Q: The target is peroxynitrite isomerase: MDLHPALQPLATLVGTWEGAGHGEYPSIRPYGYIEEITFTNIGKPFLEYRQRTWNSDNALMHVETGYLRLPSPDRVEFVLALPTGQVELAEGHLTVADGVVQLYLEGRILNSSTAKTVNASARRYSLIDDELATSFDMAAGEYPLQRHLTSELTRTR

The starting minibinder is: MESFFEKAARLLKESPDKFIKYLRKEGYNSKRMIRAVFESANRRLKRKDRVSRKRFEKALDKHFN

Modelled complex:
Amino acid sequence: MDLHPALQPLATLVGTWEGAGHGEYPSIRPYGYIEEITFTNIGKPFLEYRQRTWNSDNALMHVETGYLRLPSPDRVEFVLALPTGQVELAEGHLTVADGVVQLYLEGRILNSSTAKTVNASARRYSLIDDELATSFDMAAGEYPLQRHLTSELTRTR
Amino acid sequence: MESFFEKAARLLKESPDKFIKYLRKEGYNSKRMIRAVFESANRRLKRKDRVSRKRFEKALDKHFN
């Protein structure tokens, strides 16, 4: 399936990525996980996004799903649903330089009335060759925006 | 500020034992998970500093015996 022309700057992001992740935050003990991220091309001016993680007991931990949009050559938008009771609209910029594709987005979040409060997020995706590095910063409860998750992944397909 | 993966690579260069101890403290409680970090950390090292898979696996087995 041909990639929509508007998505050409994101062409190398399409595929499945797997690797190690690390979680930390003031309210929790640090933990490790395995992460799988898939960006799927369906021939539309957006990518489908799916993310799953597993803990040391190989039990499913977290999932995310959404859509990655590129409304202009350097503007990126990430529309996300989180099973913890949030929807997230993250917006930011795409840069391509020296063979590195980088996304930086800042998220605005709506919480369900029963969800633990998340106030803001920041997301980074850095791609060079077949290596994808990610980070996720979160402001939650009384804690200010700070690094929560990092991962380093390689393409599996 | 040194990222988790940067620190992991630095410790791997010092010794596989230090690397594994650090990861277990950081919540990596299975061989599978520690191997996944090893792949990323080892790739960050210069070729001359890389740890062989055999040497890493020997150390890993000691920590999980």

A: Every structure and binding outcome here is a computed prediction, not a measurement.

Q: Is the binder's Phe5→Met variant predicted to bind better?

A: No, far worse. In helix 1, Phe5 rests against target Ala20, Thr150, Ser151 and Glu152. With methionine, no reliable binding arrangement emerges, suggesting that this strand surface suits a broad, rigid ring. The start remains the parent sequence.

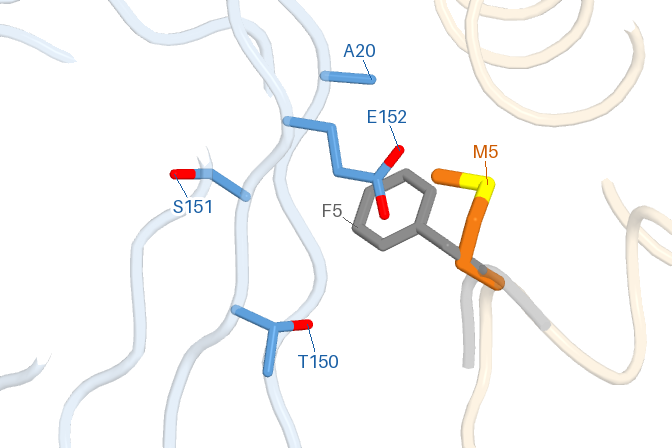
Binder Phe5→Met, old side chain gray and new orange, with target Ala20, Thr150, Ser151 and Glu152 in blue. These views use one predicted model apiece and draw its polar contacts as dashes; the text counts only contacts that most of the models share.

Q: Is Ser30→Ala a gain, a loss or neutral?

A: A predicted gain, and it joins the parent sequence. Serine in this binder loop only grazes target Ser56, whereas alanine settles against it, perhaps because a methyl group is easier to bury than a hydroxyl.

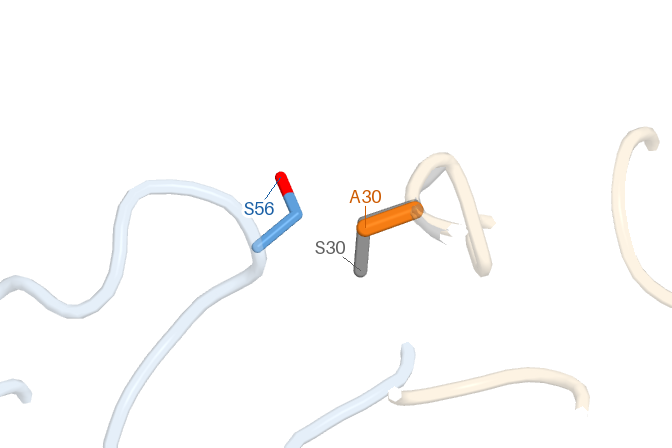
Ser30→Ala beside target Ser56.

Q: Is Ser40→Gln tolerated without loss of affinity?

A: No, predicted affinity falls sharply, so the swap is dropped. This helix 3 position keeps its contact with target Glu152 and adds a hydrogen bond to target Thr154. Those contacts don't explain the loss.

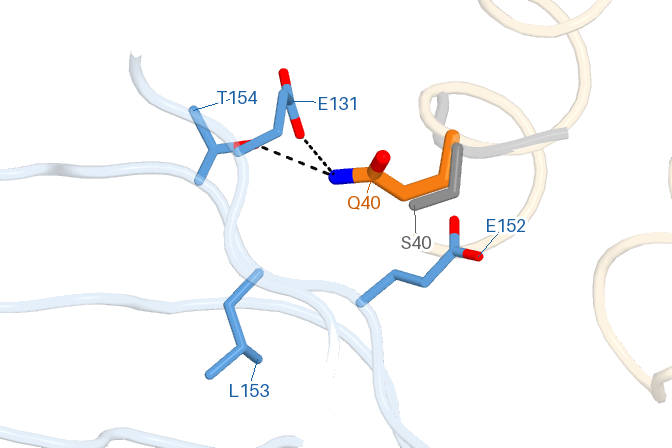
Ser40→Gln with target Glu131, Glu152, Leu153 and Thr154.

Q: Before I order Tyr28→Phe together with Ser40→Gln, does the pair hurt binding?

A: No, it is predicted to help, and both swaps are kept. Binder loop residue 28 loses its hydrogen bond to the target's Gly21 backbone but still lies against His22 and Gly32. Gln40 hydrogen-bonds to target Glu131 and Thr154, while binder Phe5 leaves target Ala20. Since Gln40 alone fares badly, Phe28 makes the difference in this pairing, possibly by freeing the loop from a restrictive bond.

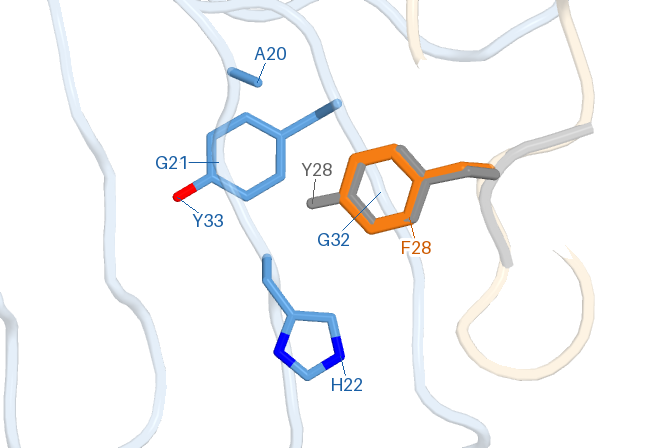
Tyr28→Phe with target Gly21, His22 and Gly32.

Q: Is Val37→Phe predicted to make a better binder?

A: No, a much worse one. Val37 in helix 3 just brushes target Ala20, and the variant has no convincing placement on the target. The ring is probably too bulky here, so valine stays.

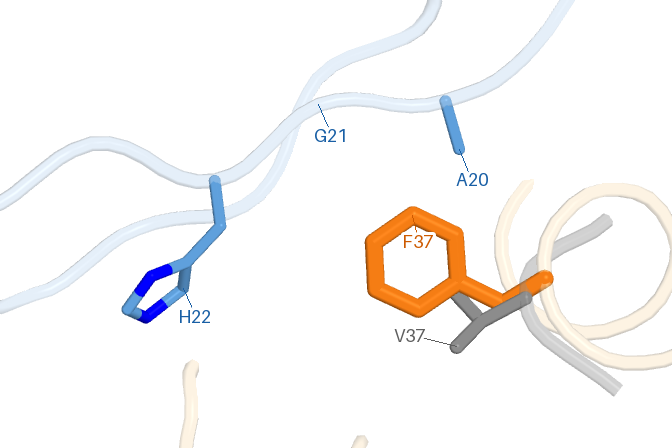
Val37→Phe with target Ala20, Gly21 and His22.

Q: How would you label Met33→His: gain, loss or neutral?

A: A predicted loss, so Met33 stays. From helix 3, it spreads across target Gly32, Tyr33, Ile34, Asn55 and Ser56. Histidine gives up Gly32 and Ser56, suggesting that a polar ring follows this surface less well than a flexible, hydrophobic chain.

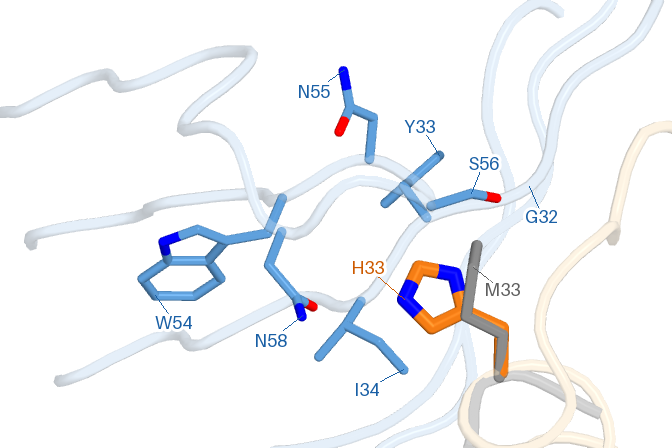
Met33→His with target Gly32, Tyr33, Ile34, Asn55 and Ser56.

Q: Can the binder take Gly27→Tyr without losing affinity?

A: No, the computed loss is large. Gly27, in the binder's loop, makes a backbone-to-backbone hydrogen bond with target Gly32. Tyrosine yields no dependable complex, perhaps because its side chain obstructs that close approach. Glycine stays.

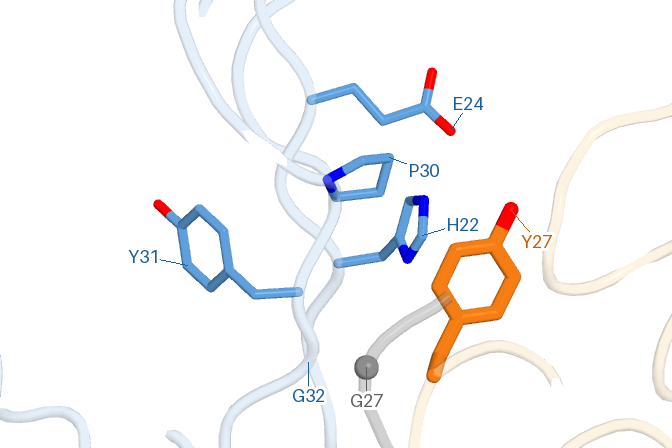
Gly27→Tyr with target His22, Pro30, Tyr31 and Gly32.

Q: Before Gly27→Leu goes on the order sheet, does it hurt?

A: Yes, predicted binding suffers badly, and glycine stays again. Its backbone pairing with target Gly32 gives way to an uncertain placement. Aromatic and aliphatic replacements fare alike, so the loop may need glycine's small size or backbone freedom.

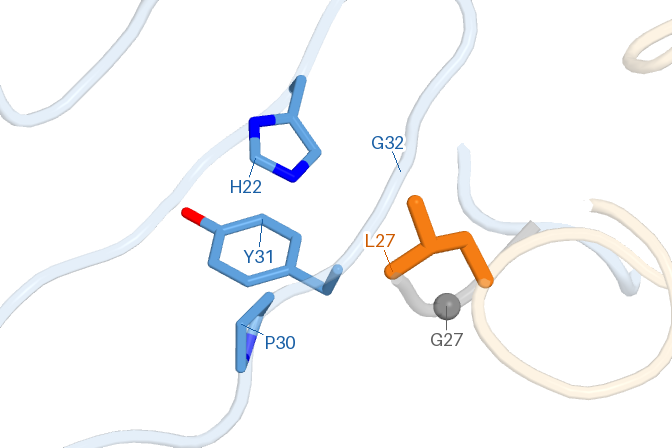
Gly27→Leu with target His22, Pro30, Tyr31 and Gly32.

Q: Is the Arg43→Lys variant expected to bind better?

A: No, about the same, so the parent sequence keeps arginine. Either residue reaches from helix 3 to lie against target Glu131 and form a salt bridge. The positive charge seems to matter more than the group carrying it.

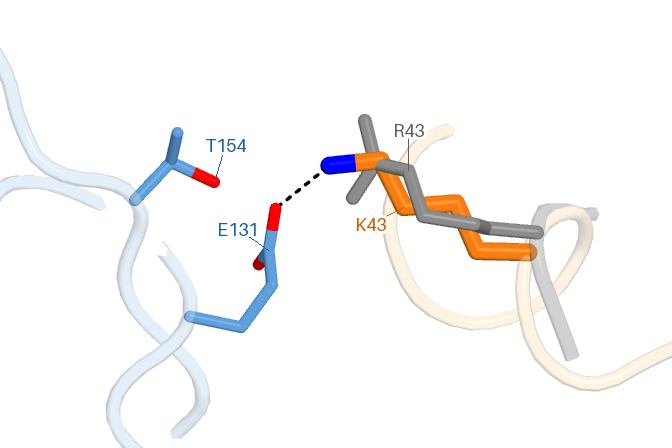
Arg43→Lys with target Glu131 and Thr154.

Q: Gain, loss or neutral for Phe4→Tyr with Arg32→Ile?

A: A large predicted loss, and neither is kept. In helix 1, Tyr4 retains phenylalanine's contact with target His22, adds Gly21 and Thr150, and hydrogen-bonds to the Ala20 backbone. In helix 3, Ile32 trades arginine's hydrogen bond to target Asn58 for a faint touch on Ile34. Other contacts form, but binder Phe5 leaves target Thr150, and binder Glu26 leaves target Pro30. This variant cannot separate the swaps' effects.

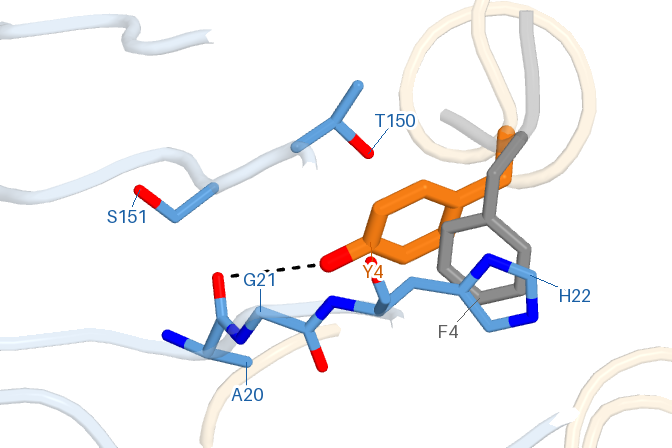
Phe4→Tyr with target Ala20, Gly21, His22 and Thr150.

Q: Is Val37→Ala tolerated?

A: Yes, and predicted affinity even improves, so it enters the parent sequence. Like valine, alanine only skims target Ala20. However, binder Phe5 now reaches target Ala20 and Gly21, and binder Gln40 meets target Leu153. Less bulk may let the helices settle closer, which also fits the result with phenylalanine.

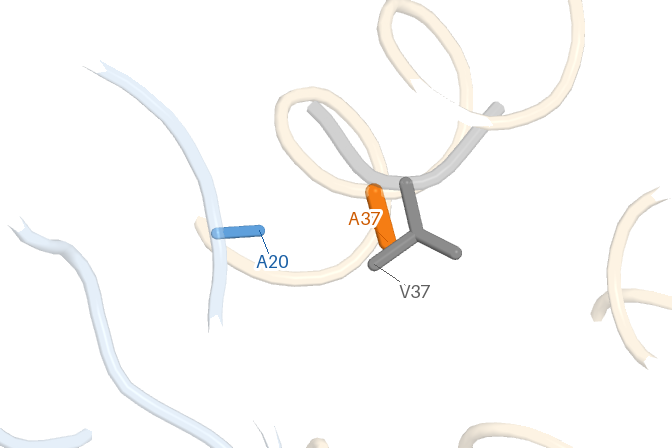
Val37→Ala beside target Ala20.

Q: If I order Phe5→Ser, should I expect binding to suffer?

A: Yes, it is predicted to weaken, so Phe5 stays. Serine hydrogen-bonds to target Glu152 but abandons the ring's spread over Ala20, Gly21, Thr150, Ser151 and Glu152. Binder Gln40 also loses target Leu153. A polar bond apparently cannot replace that coverage.

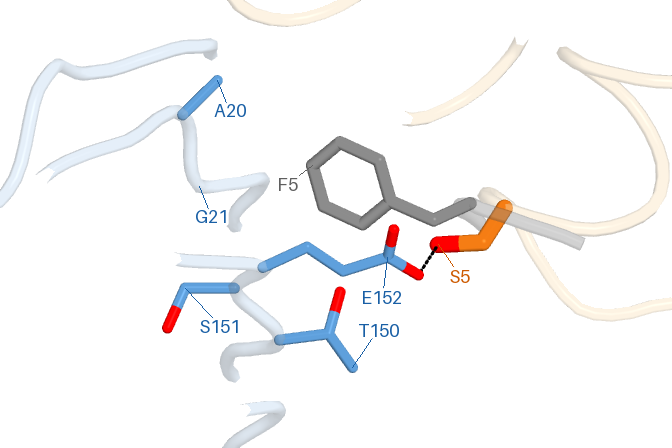
Phe5→Ser with target Ala20, Gly21, Thr150, Ser151 and Glu152.

Q: Is Glu14→Lys with Gln40→Ala predicted to be better?

A: No, comparable, and neither is adopted. Position 14 in helix 1 has no lasting target contact either way. Ala40 still touches target Glu152 but loses Leu153 and the hydrogen bond to Thr154. New contacts may compensate: binder Ala36 meets target Ala20, and binder Arg43 meets target Thr154.

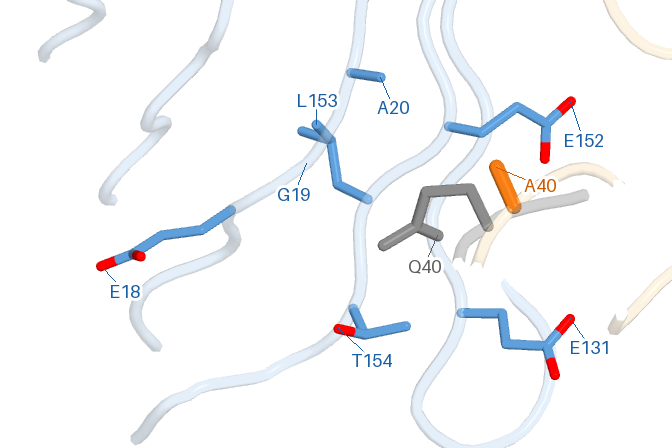
Gln40→Ala with target Glu152, Leu153 and Thr154.

Q: Does Arg44→Asp count as gain, loss or neutral?

A: A modelled loss, so Arg44 stays. Its salt bridge from helix 3 to target Glu152 disappears, and aspartate puts a negative charge near the target's Glu131 and Glu152, which probably repel it.

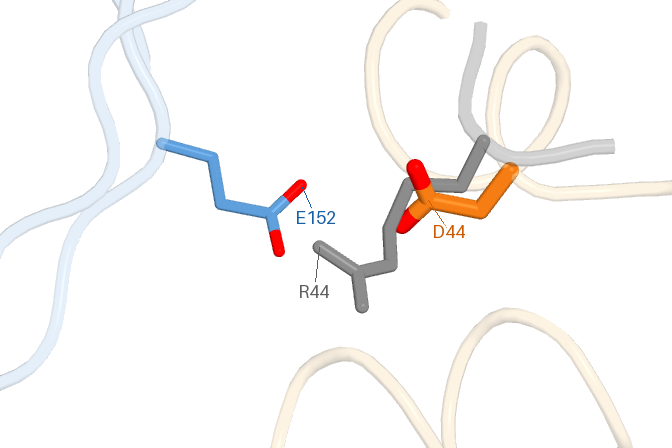
Arg44→Asp beside target Glu152.

Q: Does affinity hold up with Gln40→Ile?

A: Yes, predicted affinity is essentially unchanged, and the parent sequence keeps glutamine. Isoleucine loses target Leu153 and the Thr154 hydrogen bond, but holds Glu152 and picks up Ala20. As with alanine, that bond looks dispensable.

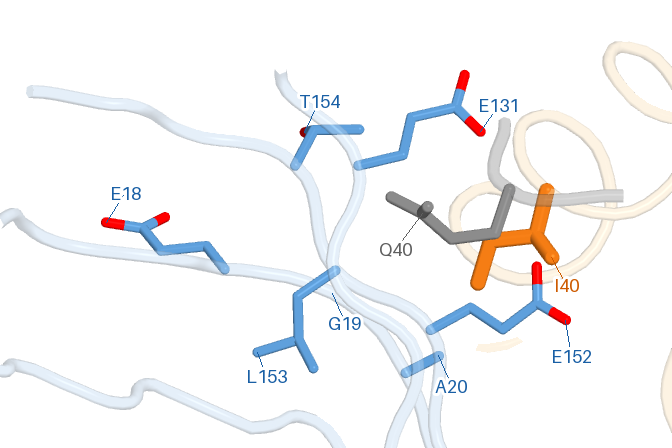
Gln40→Ile with target Ala20, Glu152, Leu153 and Thr154.

Q: Before I order Glu26→Phe with Gly27→Gln, would they hurt binding?

A: Yes, the predicted damage is severe, and both are dropped. In helix 2, Phe26 still touches target His22 and Pro30, but loses glutamate's hydrogen bond to His22 and shifts its backbone pairing from Tyr31 to Gly32. Binder Gln27 bonds to target Pro30 and Ser56 instead of Gly32. Binder Phe5 and Phe28 lose target Thr150 and His22, respectively. The segment seems to slip out of register, though neither swap can be singled out.

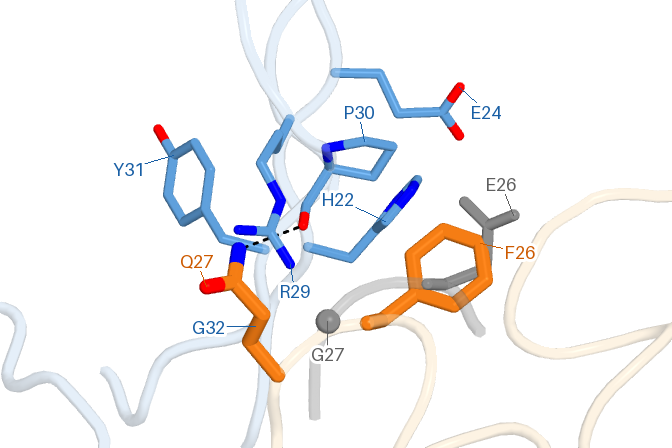
Glu26→Phe and Gly27→Gln with target His22, Pro30, Tyr31 and Gly32.

Q: Is Phe4→Tyr alone predicted to bind better?

A: No, far worse, so Phe4 stays. Both rings lean on target His22. Binder Arg32 and Ala36 gain contacts, but Phe5, Glu26 and Gln40 lose target Gly21, Pro30 and Leu153, respectively. The added hydroxyl may disturb how the binder sits, which would also fit the earlier paired variant.

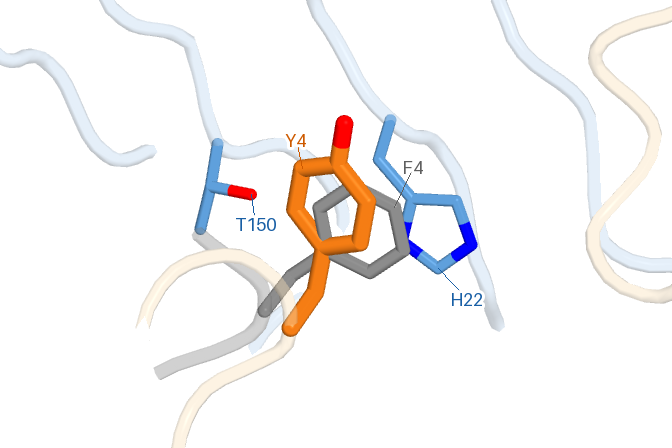
Phe4→Tyr with target His22 and Thr150.

Q: Which design comes out best overall?

A: The one carrying Tyr28→Phe, Ser30→Ala, Val37→Ala and Ser40→Gln. It is predicted to bind far better than the start, with a confidently modelled interface.

Its sequence is: MESFFEKAARLLKESPDKFIKYLRKEGFNAKRMIRAAFEQANRRLKRKDRVSRKRFEKALDKHFN

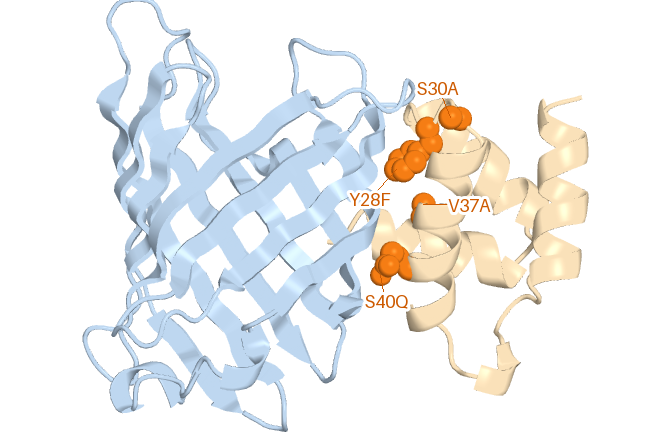
The final complex, with the target pale blue, the binder pale orange and side chains that differ from the start as orange spheres.

Q: What does this target want from a binder?

A: The predictions favor phenylalanines against the target's strands: binder Phe5 over Ala20, Gly21 and Thr150 through Glu152, and binder Phe4 and Phe28 against His22. They favor backbone pairing of binder Glu26 and Gly27 with target Tyr31 and Gly32, supported by the binder's flexible, hydrophobic Met33 and small alanines at 30 and 37. Positive charges at binder positions 43 and 44 suit target Glu131 and Glu152. Binder position 40 accepts glutamine, alanine or isoleucine in the later designs, although glutamine fares badly alongside Tyr28.

On the binder, the predictions argue against bulk at 27 or 37, tyrosine at 4, removing the ring at 5, histidine at 33 and a negative charge at 44.